User: The target is the Hpt protein from Paracoccus.

Target sequence: MLDWSRINELRGEVGDDEFQLILELFLDEVEGVIMRLSRRDALRLETDLHFLKGCASNLGFADFGDLCDACERKAAGGRPAEVDIESLLASYAASKRALMGRLDAALHPGRGGRRA

Starting minibinder: LNRAEMKIVRAYRELYRQFLEDAEEIIEEGYSGEEAERRIEEAYEEFLRSFIRVLKAIIEQDEMWAELNPLEREMYEEGIEMARRLIEETERML

Advisor: All structures here are modeled, so every effect on binding is a prediction and not a measurement.

User: What does W65H do in the binder's second helix?

Advisor: It ranks level with the starting design, which remains the running best. Histidine lies against target F26, E29 and F51 just as tryptophan does, so a smaller ring seems able to cover this largely aromatic patch.

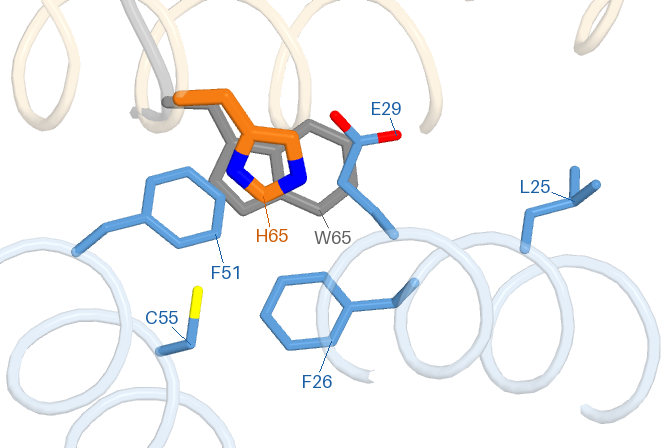
W65H beside target F26, E29 and F51, with the old side chain gray, the new one orange and target residues blue. Only one of the repeated predictions is pictured each time, with dashes for its possible hydrogen bonds; some don't hold up in repeat predictions, and the text doesn't count them.

User: And E14T, in the first helix?

Advisor: The calculation has no real preference, so E14 stays. Both side chains touch target L21, a nonpolar neighbor that probably has little use for glutamate's charge.

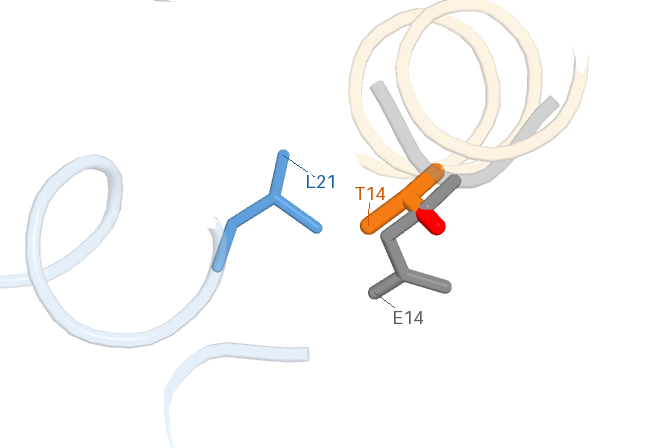
E14T next to target L21.

User: How does E72A fare in the third helix?

Advisor: This candidate roughly ties with the running best and is set aside. Binder E72 forms a salt bridge with target R44, while alanine has no lasting contact. The bridge may be worth little once the cost of immobilizing a flexible, well-hydrated side chain is paid.

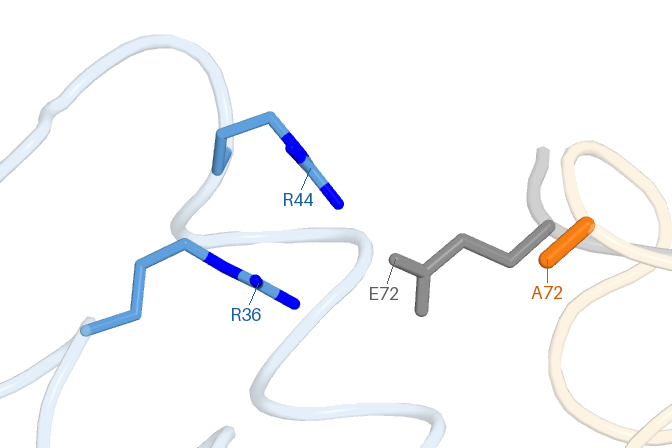
E72A with target R36 and R44.

User: What about E72D?

Advisor: That replacement is predicted to stabilize the complex, and it enters the running best. Glutamate pairs only with target R44, whereas aspartate bridges to both R36 and R44. The charge is unchanged, which suggests that the shorter side chain holds it in a better place between the arginines.

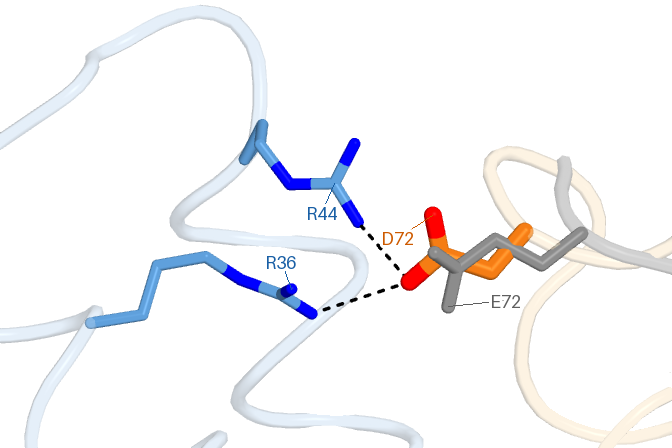
E72D near target R36 and R44.

User: What happens with D72Y?

Advisor: It ranks far lower, so D72 stays. Tyrosine trades the salt bridges to target R36 and R44 for a hydrogen bond to R44, and binder L71 loses contact with target R44 and T47. Binder W65 newly touches target C55, but a bulky neutral ring appears to be a poor partner for the positive patch.

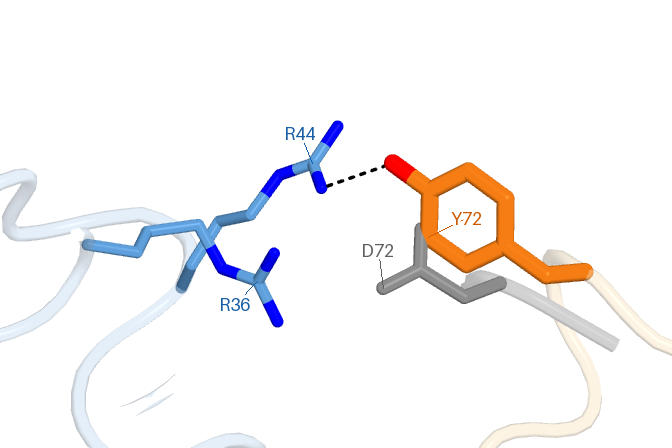
D72Y alongside target R36 and R44.

User: How about Q61V in the second helix?

Advisor: The ranking hardly moves, and Q61 is retained. Valine still meets target F26 but cannot make glutamine's hydrogen bond to the backbone of target I22. Binder V54, I58 and M64 lose some packing, while binder K7 picks up target F26 and binder R10 picks up target L25 and D28. These shifts may offset one another.

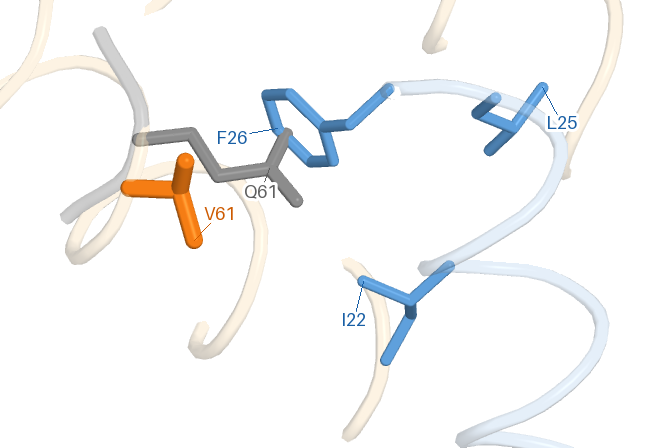
Q61V among target I22, L25 and F26.

User: What comes of A57W, a turn earlier?

Advisor: It underperforms in silico and is dropped. Alanine rests against target I22, and tryptophan extends to L25 and F26 as well. Binder N69 gains a hydrogen bond to target D48, but binder Q61 loses its bond to the I22 backbone. The large ring may disturb the seating of the helices even as it touches more surface.

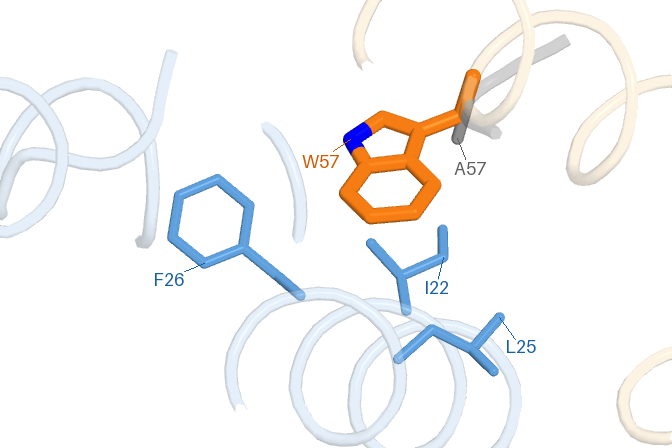
A57W with target I22, L25 and F26.

User: Does Q18R in the first helix change anything?

Advisor: It ranks about the same, leaving the running best as it is. Glutamine leans against target D17, and arginine hydrogen-bonds to that residue's backbone. No salt bridge to the acidic side chain appears, which may be why the added charge brings no advantage.

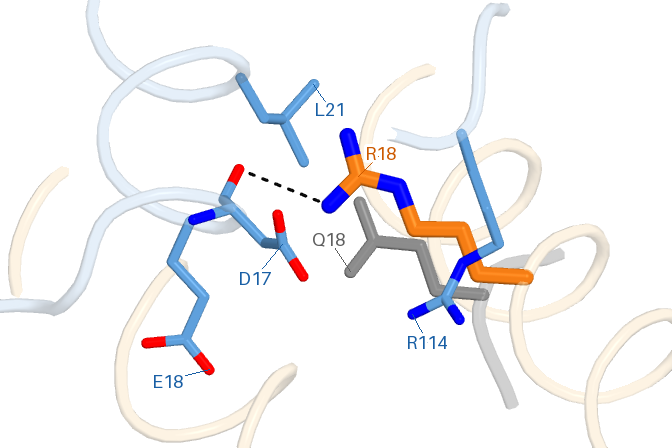
Q18R with target D17, E18, L21 and R114.

User: What about N69S, in the loop between the second and third helices?

Advisor: The calculation favors it, so S69 joins D72 in the running best. Asparagine sits against target F51, while serine only grazes target R44, T47 and F51. Binder Y76, however, now reaches F51. A smaller loop residue may let the aromatic rings meet, though serine's own contacts do not explain the gain.

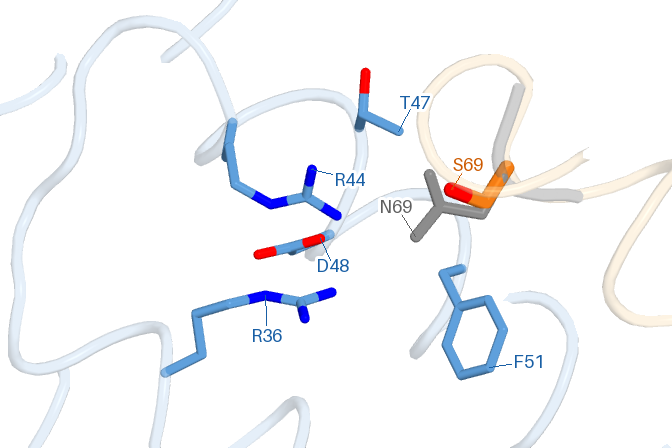
N69S amid target R44, T47, D48 and F51.

User: And D22R in the first helix?

Advisor: This candidate is on a par with the running best and is not kept. Neither residue engages the target consistently. Elsewhere binder R53 gains packing against target E18, and binder W65 against target C55, with no evident benefit.

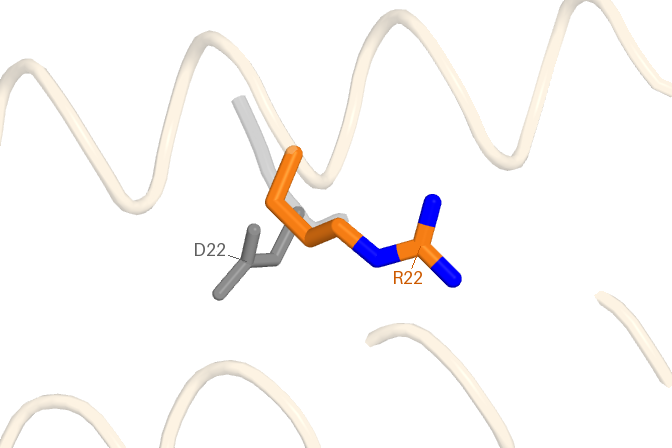
D22R, with no target residue near enough to draw.

User: How does L71T do in the third helix?

Advisor: It is predicted to destabilize the complex, so L71 remains. Leucine spans target R44 and T47, but threonine reaches only R44. Although binder S69 settles against target F51, the shorter, more polar side chain probably leaves useful surface uncovered.

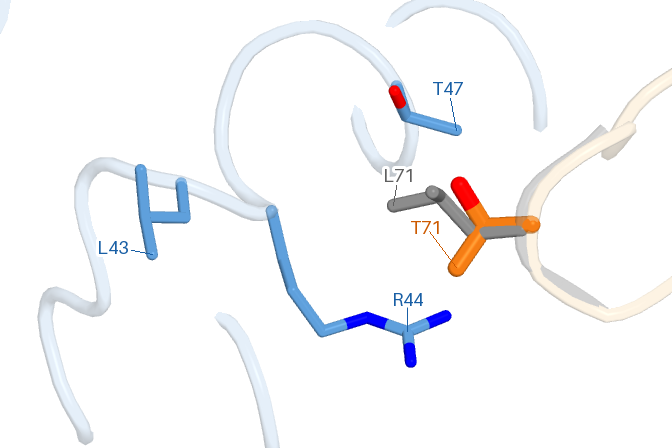
L71T beside target L43, R44 and T47.

User: What is the effect of S50K in the second helix?

Advisor: It is essentially neutral in the calculation, and S50 stays. Serine both touches target E18 and hydrogen-bonds to it. Lysine keeps the touch, loses the bond and forms no salt bridge, a reminder that neighboring opposite charges need not pair.

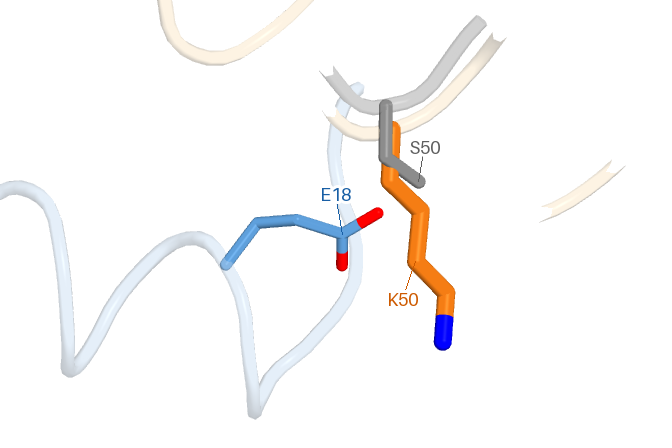
S50K next to target E18.

User: What about R3Y, near the binder's N terminus?

Advisor: The replacement is disfavored by the calculation, and R3 is kept. Arginine makes a salt bridge with target E29, despite lying near the positive target R36. Tyrosine avoids that like-charge pairing and offers E29 a hydrogen bond and packing, but binder Y76 loses target F51. Either the missing bridge or that lost contact could account for the drop.

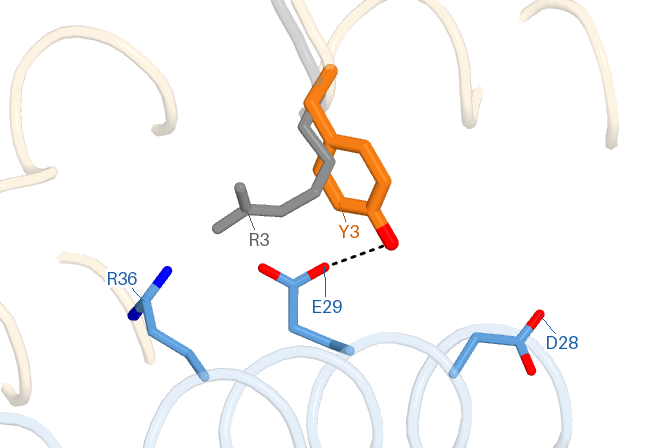
R3Y with target D28, E29 and R36.

User: How does L68N fare at the end of the second helix?

Advisor: It underperforms by a wide margin in silico, so L68 stays. Leucine nestles against target F51 and G54, whereas asparagine merely brushes target T47, H50 and F51. Glycine leaves room beside the phenylalanine ring, and that space seems to call for a hydrophobic side chain.

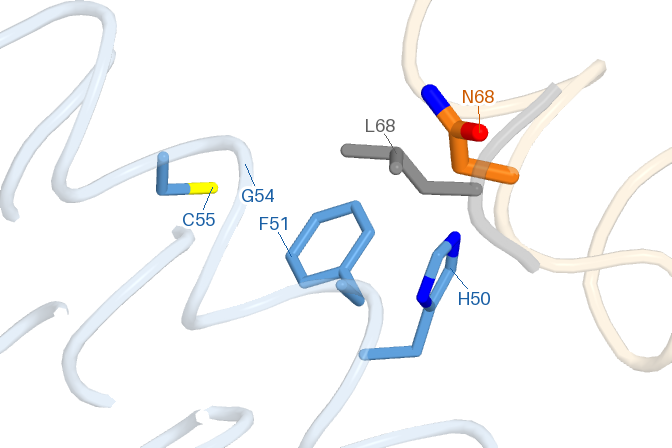
L68N facing target H50, F51, G54 and C55.

User: And E5Q in the first helix?

Advisor: No clear difference emerges in the ranking, and the running best holds. Neither side chain has a persistent partner on the target. Binder W65 adds a contact with target C55, again without apparent effect.

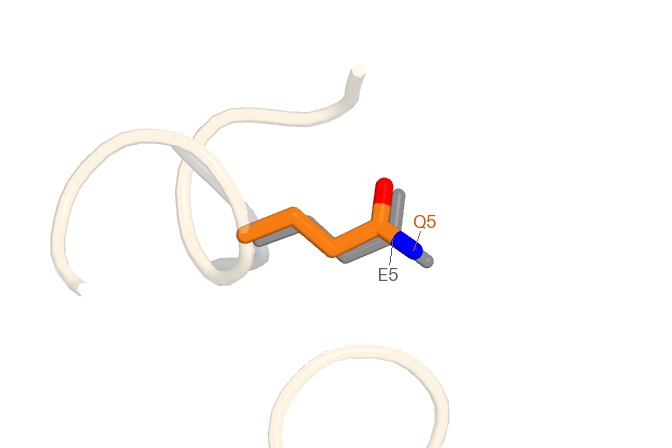
E5Q, with no target residue within drawing range.

User: What does L71E do?

Advisor: It ranks lower and is discarded. Glutamate makes a salt bridge with target R44 in place of leucine's packing against R44 and T47. Binder D72 also loses its bridge to target R36, although some like-charge pairings disappear and binder S69 gains target F51. As with threonine, lost nonpolar coverage is a plausible cause, and the new acid may also compete with D72.

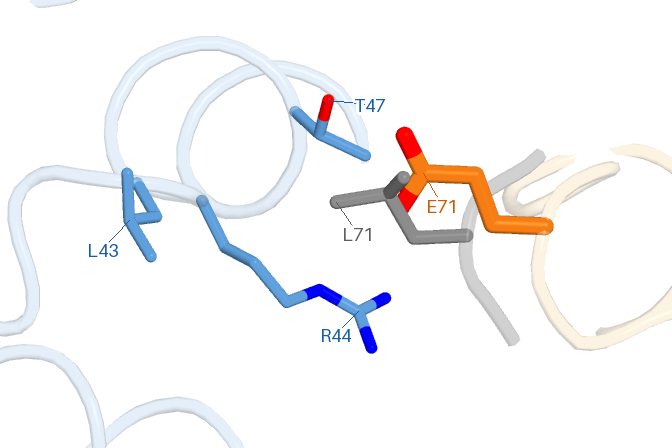
L71E near target L43, R44 and T47.

User: What happens with D72E?

Advisor: The calculation strongly disfavors it, so aspartate is retained. With S69 now present, glutamate bridges to both target R36 and R44, and even avoids aspartate's closeness to target D48. Binder Y76 loses target F51 while binder S69 gains it. The extra length may shift the local fit, but the contacts do not explain so large a drop.

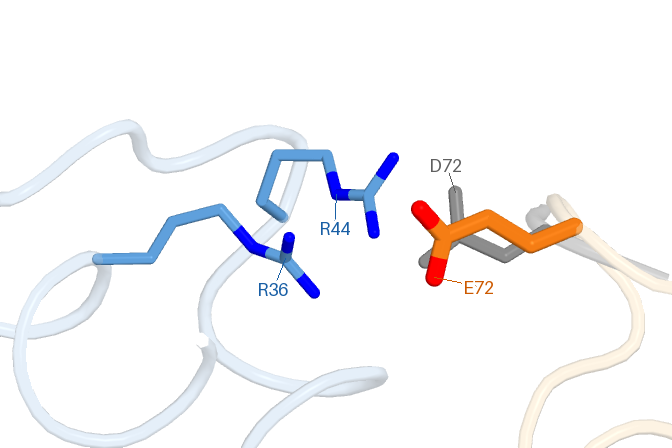
D72E beside target R36 and R44.

User: How about A57G?

Advisor: This candidate is predicted to destabilize the complex, and A57 stays. Alanine's methyl group rests on target I22, which glycine scarcely reaches, and new packing between binder R53 and target E18 does not appear to compensate. Glycine also tends to loosen helices. Since tryptophan ranks lower too, the site seems suited to a small side chain.

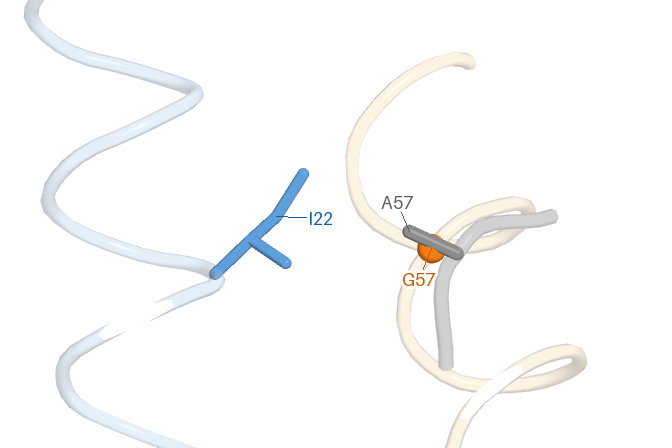
A57G next to target I22.

User: Which design is best overall?

Advisor: The one carrying E72D and N69S. It ranks far higher than the starting design, and its interface is predicted with confidence.

Final sequence: LNRAEMKIVRAYRELYRQFLEDAEEIIEEGYSGEEAERRIEEAYEEFLRSFIRVLKAIIEQDEMWAELSPLDREMYEEGIEMARRLIEETERML

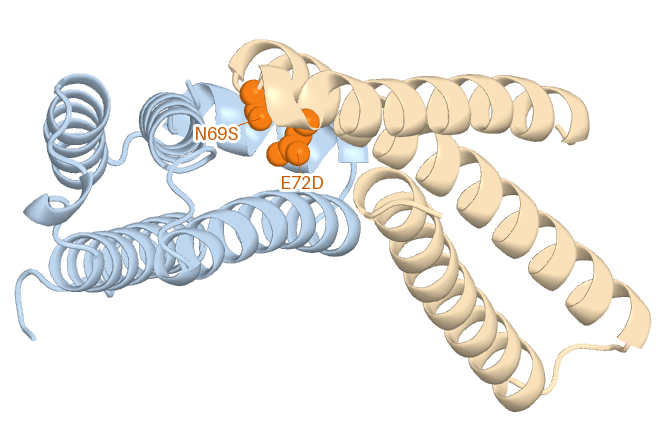
The whole final complex, target pale blue and binder pale orange, with the E72D and N69S side chains as orange spheres.

User: What does this target want from a binder?

Advisor: The predictions favor a nonpolar core flanked by well-placed charges. In the model, binder V54, A57, I58, M64 and W65 cover the target surface formed by L21, I22, L25, F26 and F51. Leucine is preferred at binder 68, against target F51 and G54, and at binder 71, against target R44 and T47. Alanine suits binder 57, and serine suits binder 69, possibly by letting binder Y76 reach target F51. Among the charges, the calculation prefers aspartate at binder 72 for target R36 and R44, and arginine at binder 3 for target E29.

Binder positions 5, 14, 18, 22, 50, 61 and 65 each tolerate the replacement tried without gaining from it. The predictions argue against tryptophan or glycine at 57, threonine or glutamate at 71 and tyrosine at 3, and most strongly against asparagine at 68 or exchanging the aspartate at 72 for tyrosine or glutamate.